Nanobody substitutions against an ArsR-type helix-turn-helix domain

A lone histidine sat among the lysines, arginines and nonpolar side chains of the mostly helical site studied here. The target was an HTH arsR-type domain-containing protein from Bacteria candidate phyla, and the binder was a nanobody. All structures and outcomes below were predicted by models, and none was checked by experiment.

Target sequence: MNNLQLHEQYLKVLASKKRLHILLYLRRNKLATVNELADAIDLKKQATSKHLRILRLAKIVKPNKKGLFVKYRLALPQEKMVRQVLSVIQ

Starting nanobody: QVKLQQSGGGLVQPGGSLRLSCAASESLNYDSIMGWYRQAPGNQRELVATISSFGFTMYADSVKGRFTISRDNAKNTVYLQMNNLEPGDTAVYYCNLDVMSESDDDYDYWGQGTQVTVSS

The two are predicted to dock like this:
Amino acid sequence: MNNLQLHEQYLKVLASKKRLHILLYLRRNKLATVNELADAIDLKKQATSKHLRILRLAKIVKPNKKGLFVKYRLALPQEKMVRQVLSVIQ
Amino acid sequence: QVKLQQSGGGLVQPGGSLRLSCAASESLNYDSIMGWYRQAPGNQRELVATISSFGFTMYADSVKGRFTISRDNAKNTVYLQMNNLEPGDTAVYYCNLDVMSESDDDYDYWGQGTQVTVSS
């Protein structure tokens, strides 16, 4: 896979207002459940979970099992493209 | 309504290869995740591999390095290339399509299943 193709894939994942809201929320709050994210971005749990699955497949977020609930966090180390986009949109 | 038509599969000796195909009746250019799951007799259905509409993939640990999932947008088709097959890979394989909805409607589609049998 060439570098431009990988850049395109990341940019397409980030081309969603709801996914960007999830990432900004996680940057601020570190950890969140699906329900907390759903409330924050004004979506139902099912739609929010699907956005999180897309982000997880790209390794932008990771699940973190805390007792009975799965909480999500930004992946570390984070992809440079993702870090740059988030720094610009604040 | 999307329909998933599976093909491929069959009987193969250990170490052999098979390629499964799953053709969707509609374009797959929207936010979506397609995947392959498998179910052996007496077991629960388990994830094998997934691919997002953006090309990112994930594999079960038991198939990493042996299986490759890919997507052909022109043919609305997802493929599972299975190499170095083992008897433990014997199962019915199901294609799954999970489409993103802004309305929270759940569009979760399944193929009909394809038998894979690995035996000497």

Residues were numbered sequentially along each chain, without an antibody numbering scheme. The nanobody initially engaged the target through all three of its binding loops, CDR1, CDR2 and CDR3. Each step altered the working design, meaning the best design so far, and was compared with it. Substituted residues always belong to the binder.

1. Proline in place of Phe54, in CDR2, had a positive predicted effect. The phenylalanine had packed against the target's Lys12, Val13 and Ile54, and its backbone had hydrogen-bonded to target Gln9. Proline retained only Lys12 and Val13, while the binder's Phe56 gained target Leu6. Its ring may have stiffened the loop in a useful shape. Pro54 entered the working design.

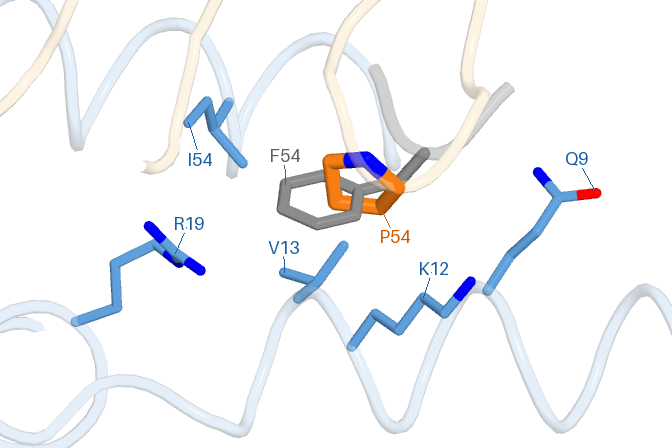
Proline in place of Phe54 near target Gln9, Lys12, Val13 and Ile54, with the old side chain gray, the new one orange and target residues blue. Each close-up shows one of several predicted models, with close polar atoms joined by dashes; the description keeps to bonds found in a majority of the models.

2. With serine in place of Ile33, in CDR1, the predicted effect was negative. Isoleucine had rested on the target's Arg53, Ile54 and Leu57, whereas serine only grazed the first two. Hydrogen bonds appeared elsewhere, but a small polar side chain probably left this largely nonpolar patch poorly covered. Ile33 stayed.

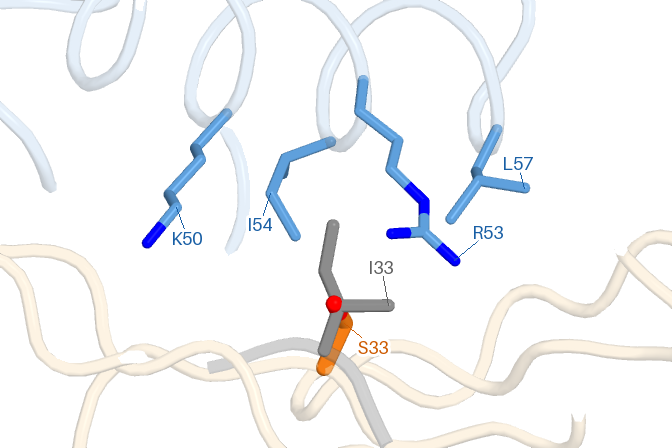
Serine in place of Ile33, with target Arg53, Ile54 and Leu57.

3. Glutamine in place of Met100, in CDR3, also gave a negative predicted effect. Methionine had lain against the target's Lys50, His51 and Ile54, and glutamine lost the histidine. The two side chains are similar in length, which suggested that a polar amide suited this spot less well than a nonpolar tip. The substitution was dropped.

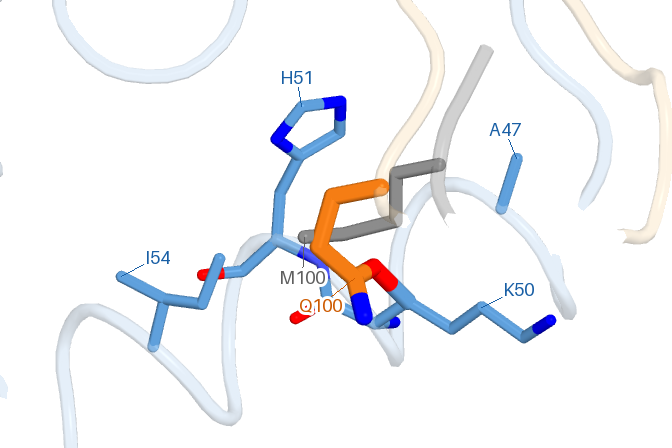
Glutamine in place of Met100, with target Lys50, His51 and Ile54.

4. This step combined glutamine in place of Asp31, tryptophan in place of Met58 and glutamine in place of Asp104, and the predicted effect was strongly negative. The original residues, one in each loop, had supplied a salt bridge to target Arg19 and packing on target Leu57 and Lys44, respectively. The variant could not be placed reliably on the target. Lost negative charge or added bulk might have been responsible, and all three were discarded.

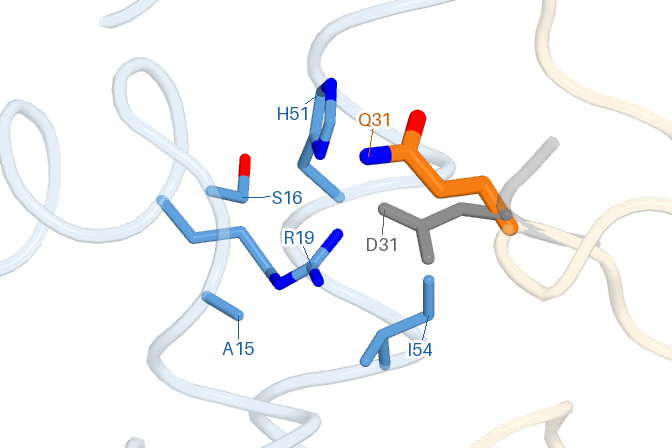
Glutamine in place of Asp31, with target Ser16, Arg19 and His51.

5. For leucine in place of Phe56, in CDR2, the predicted effect was negative. The aromatic ring had spanned the target's Leu6, Gln9, Tyr10, Val13, Leu57 and Ala58. Leucine picked up target Ile54 but gave up Leu6, Tyr10 and Val13, and the binder's Asp98 lost its salt bridge to target Arg53. Nonpolar character alone seemed insufficient for so broad a pocket, and Phe56 remained.

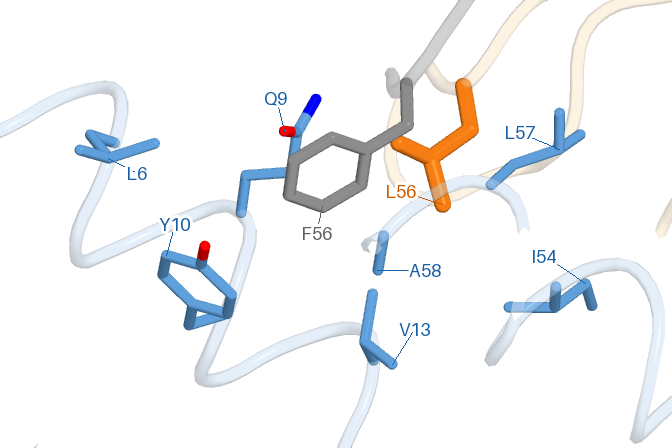
Leucine in place of Phe56, with target Leu6, Tyr10, Val13 and Leu57.

6. Isoleucine in place of Phe56 had a large negative predicted effect. The ring's extensive packing gave way to a complex with no dependable arrangement. Isoleucine is smaller than phenylalanine and branches close to the backbone, so it plausibly fitted the pocket badly. It was not kept.

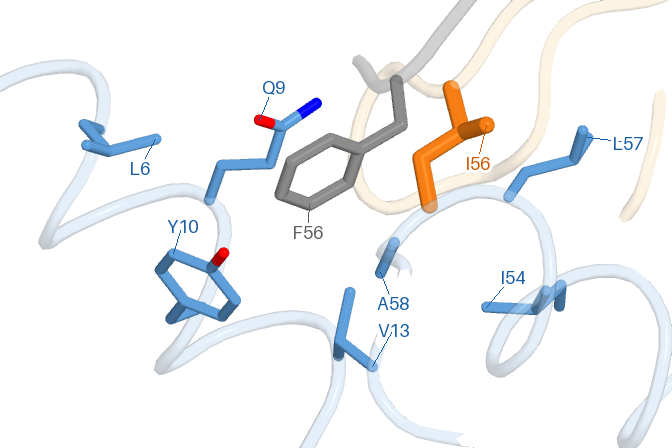
Isoleucine in place of Phe56, with target Leu6, Tyr10, Val13 and Leu57.

7. The predicted effect of aspartate in place of Pro54 was strongly negative. Proline had packed on the target's Lys12 and Val13, while the variant had no trustworthy binding position. Although a lysine was nearby, putting a charge against the valine and freeing the loop may both have been costly. Pro54 was retained.

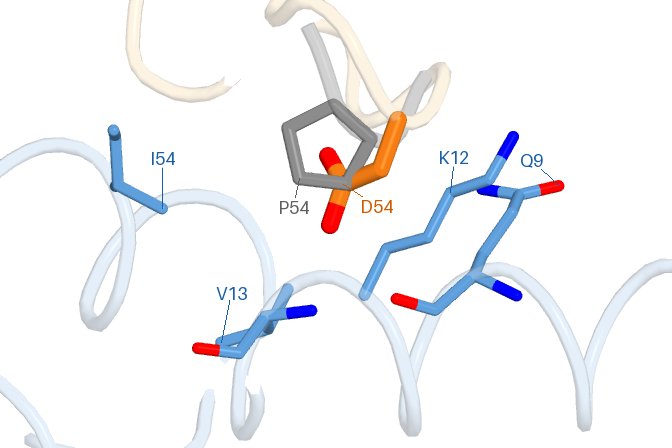
Aspartate in place of Pro54, overlaid on the earlier design's pose, with target Gln9, Lys12 and Val13.

8. Leucine in place of Met100 produced a positive predicted effect. It packed on the same target residues as methionine, namely Lys50, His51 and Ile54. Further along CDR3, the backbone of Ser101 gained a hydrogen bond to target His51, and Glu102 bonded to target Ser16 and the backbone of target Lys18. A less flexible nonpolar side chain perhaps helped settle the loop. Leu100 was carried forward.

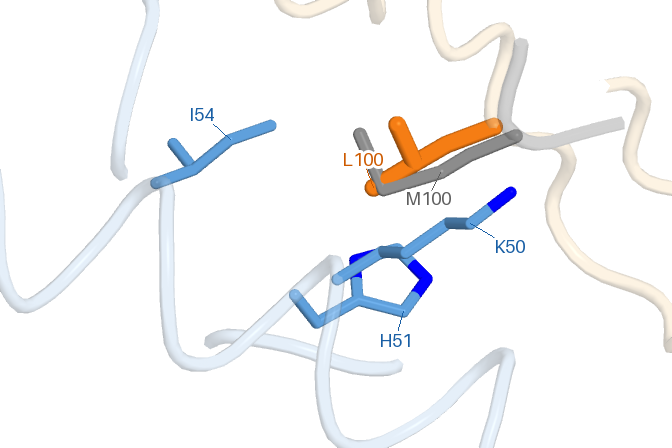
Leucine in place of Met100, with target Lys50, His51 and Ile54.

9. Asparagine in place of Asp31, phenylalanine in place of Ile33 and aspartate in place of Gly55 together had a large negative predicted effect. Asp31 had paired with target Arg19, Ile33 had covered the patch around target Ile54, and Gly55 had brushed target Gln9. No reliable complex emerged afterward. Charge loss, crowding or loop strain could each have contributed, and the set was rejected.

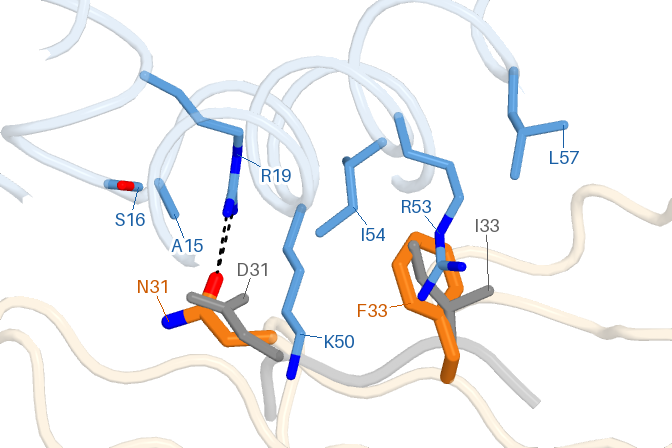
Phenylalanine in place of Ile33 and asparagine in place of Asp31, with target Arg19, Arg53, Ile54 and Leu57.

10. With glutamate in place of Met58, in CDR2, the predicted effect was positive. Methionine had packed on target Leu57. Glutamate preserved that contact and added a salt bridge to target Arg56, so it appeared to suit a boundary between nonpolar and positively charged surface. Glu58 joined the working design.

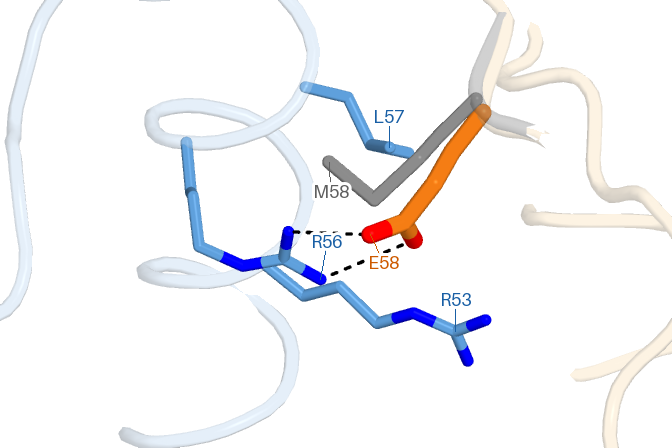
Glutamate in place of Met58, with target Arg53, Arg56 and Leu57.

11. Glutamate in place of Ile33, asparagine in place of Asp98 and glutamine in place of Tyr107 gave a strongly negative predicted effect. Glu33 formed a salt bridge to target Arg53 but lost the packing on target Ile54. In CDR3, Asn98 traded a salt bridge to target Lys50 for a hydrogen bond and packing, and position 107 lost its faint touch on that lysine. The new ion pair apparently could not offset the combined losses, and none of the three was kept.

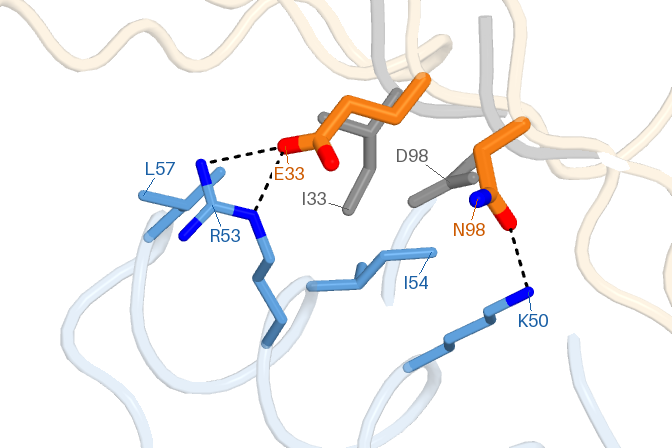
Glutamate in place of Ile33 and asparagine in place of Asp98, with target Lys50, Arg53 and Ile54.

12. Valine in place of Leu28, alanine in place of Val99 and asparagine in place of Asp104 had a positive predicted effect. Position 28 made no lasting target contact either way, and position 99 still only skimmed target Lys50. Asn104 kept the packing on target Leu43, released target Lys44 and hydrogen-bonded to target His51, which the binder's Ser101 let go. The binder's Leu100 shifted from target Ile54 to Ala47, and the backbone of its Tyr107 bonded to target Lys50. This rearrangement of CDR3 may have helped, although no single substitution could be credited. All three were adopted.

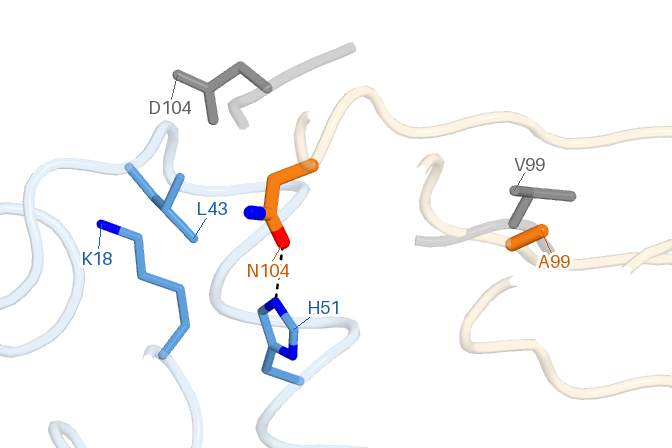
Asparagine in place of Asp104 and alanine in place of Val99, with the old binder overlaid on the new pose, near target Lys18, Leu43 and His51.

13. For tyrosine in place of Phe56, the predicted effect was large and negative. The ring still met the target's Gln9, Val13, Leu57 and Ala58, but no longer Leu6 or Tyr10. The mostly nonpolar pocket probably had neither room nor a partner for the added hydroxyl. Phe56 stayed.

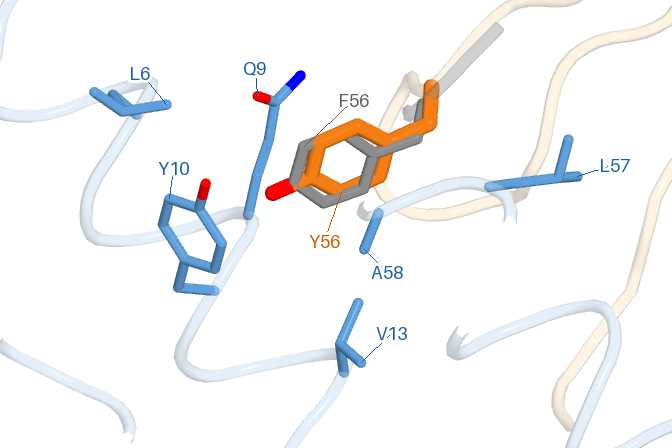
Tyrosine in place of Phe56, with target Leu6, Tyr10, Val13 and Leu57.

14. Lysine in place of Gly55, in CDR2, led to a negative predicted effect. Both residues made only glancing contact with target Gln9. The binder's Pro54 gained a backbone hydrogen bond to that glutamine, but its Phe56 lost target Leu6. Lysine may have distorted the turn or brought unwelcome positive charge to a basic site, and glycine was retained.

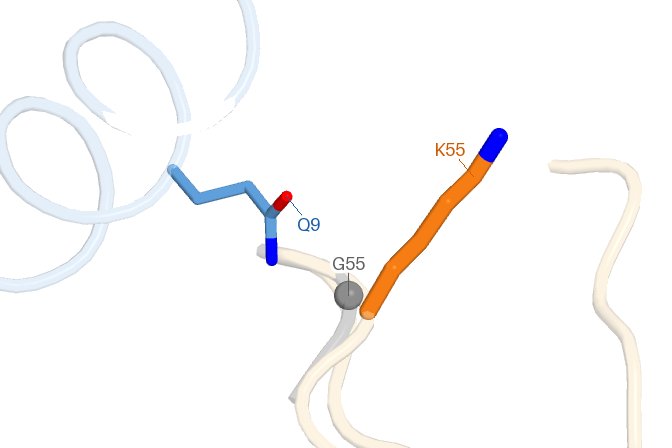
Lysine in place of Gly55, with target Gln9.

15. The predicted effect was strongly negative for valine in place of Pro54, tyrosine in place of Glu58 and asparagine in place of Leu100. Val54 gained a backbone hydrogen bond to target Gln9 but lost target Val13. Tyr58 forfeited the salt bridge to target Arg56 and scarcely reached target Leu57. Asn100 left the target's Ala47 and His51, packing on Lys50 and Ile54. Each replaced a residue that had helped earlier, but their shares of the decline were unresolved, and all were discarded.

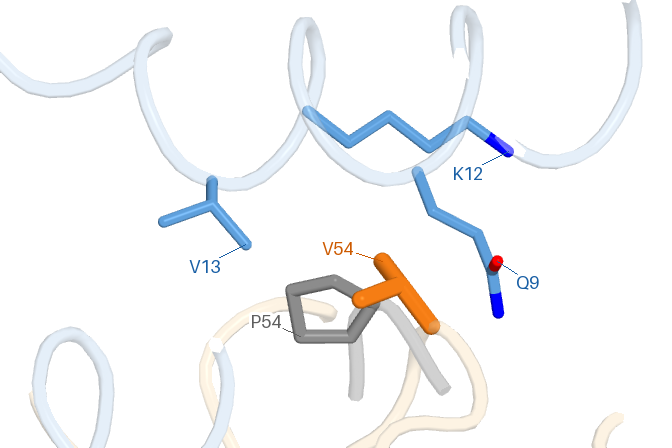
Valine in place of Pro54, with target Gln9, Lys12 and Val13.

16. Glutamate in place of Asp106, in CDR3, had an essentially neutral predicted effect. Aspartate had packed on target Lys50 and formed a salt bridge with it. The longer glutamate lost the bridge but packed on the target's Gln46, Ala47 and Lys50 and hydrogen-bonded to the Ala47 backbone. These changes seemed to balance, and Asp106 stayed.

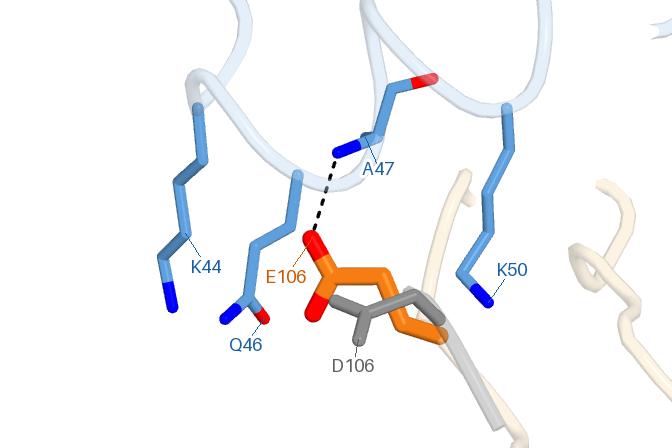
Glutamate in place of Asp106, with target Gln46, Ala47 and Lys50.

17. Threonine in place of Asp31, alanine in place of Phe56 and serine in place of Leu100 had a large negative predicted effect. The old side chains had paired with target Arg19, filled the pocket by target Tyr10 and packed on target His51, respectively. With a charge and much nonpolar surface removed at once, no credible binding position was found. The working design was unchanged.

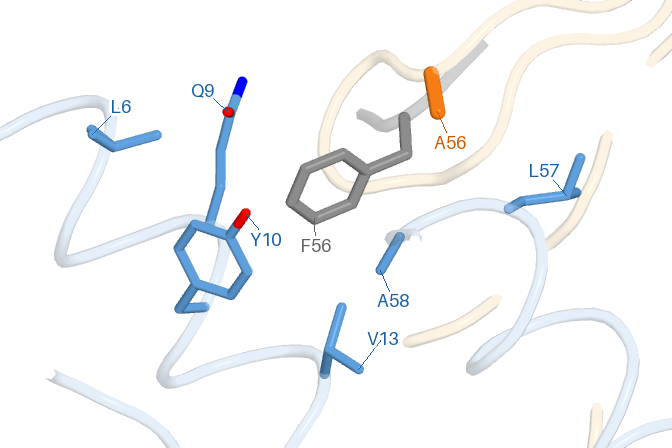
Alanine in place of Phe56, with target Leu6, Tyr10, Val13 and Leu57.

18. With serine in place of Asp106, the predicted effect was about neutral. A hydrogen bond to target Lys50 replaced the salt bridge, and serine packed on both that lysine and target Gln46. Negative charge thus seemed dispensable here, perhaps because the binder's Asp98 also paired with Lys50. Lacking an advantage, serine was not adopted.

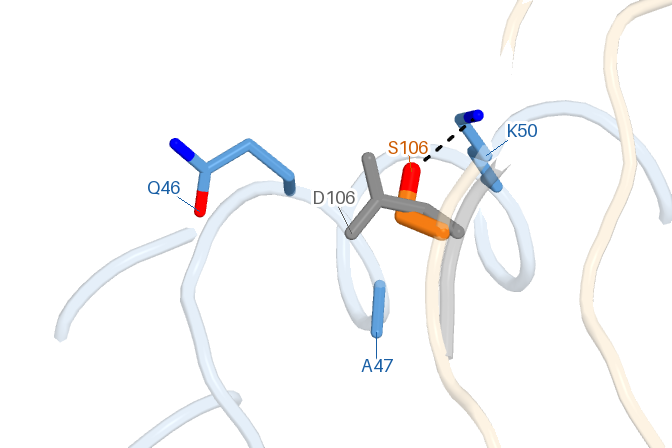
Serine in place of Asp106, with target Gln46, Ala47 and Lys50.

19. Alanine in place of Phe56, made alone, had a strongly negative predicted effect. A methyl group could hardly span the pocket that the ring had filled, and the complex could not be modelled with confidence. This substitution was therefore enough by itself to produce a decline like that of step 17. Phe56 was kept.

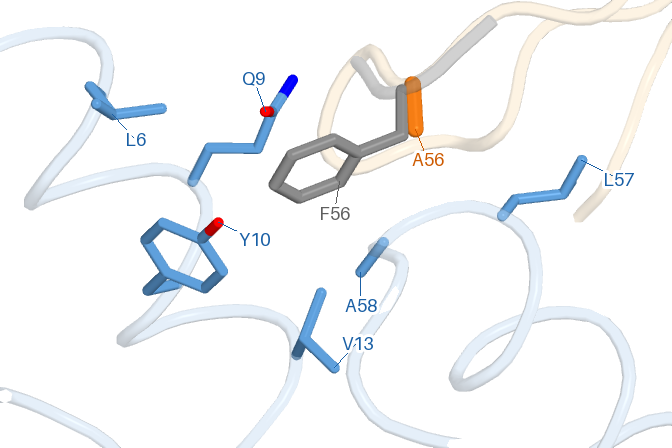
Alanine in place of Phe56 on its own, with target Leu6, Tyr10, Val13 and Leu57.

The best design overall was the one from step 12, carrying Val28, Pro54, Glu58, Ala99, Leu100 and Asn104. It was predicted to be far better than the starting nanobody, and its interface was modelled with confidence.

Final nanobody: QVKLQQSGGGLVQPGGSLRLSCAASESVNYDSIMGWYRQAPGNQRELVATISSPGFTEYADSVKGRFTISRDNAKNTVYLQMNNLEPGDTAVYYCNLDALSESNDDYDYWGQGTQVTVSS

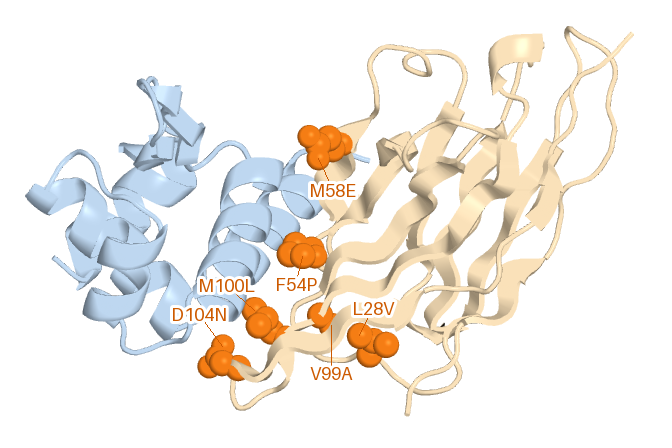
The whole final complex, with the target pale blue, the binder pale orange and the side chains that differ from the start shown as orange spheres.

Above all, the predictions favored phenylalanine at binder position 56, in the pocket formed by the target's Leu6, Gln9, Tyr10, Val13, Leu57 and Ala58. They also favored proline at binder position 54 against target Lys12 and Val13, isoleucine at 33 over target Ile54 and Leu57, and leucine at 100 beside target Lys50 and His51.

Around this packing, the preferred binder met the target's positive charges with acidic side chains. Glutamate at 58, facing target Arg56, had the most direct support. The binder's Asp31, paired with target Arg19, and Asp98, paired with target Lys50 and Arg53, looked worth keeping, as did Asn104 at target His51, although these positions were changed only in combinations. Binder position 106 tolerated aspartate, glutamate or serine. The predictions argued against smaller or hydroxyl-bearing replacements for the binder's Phe56, polar side chains at 33 and 100, aspartate at 54 and lysine in place of Gly55.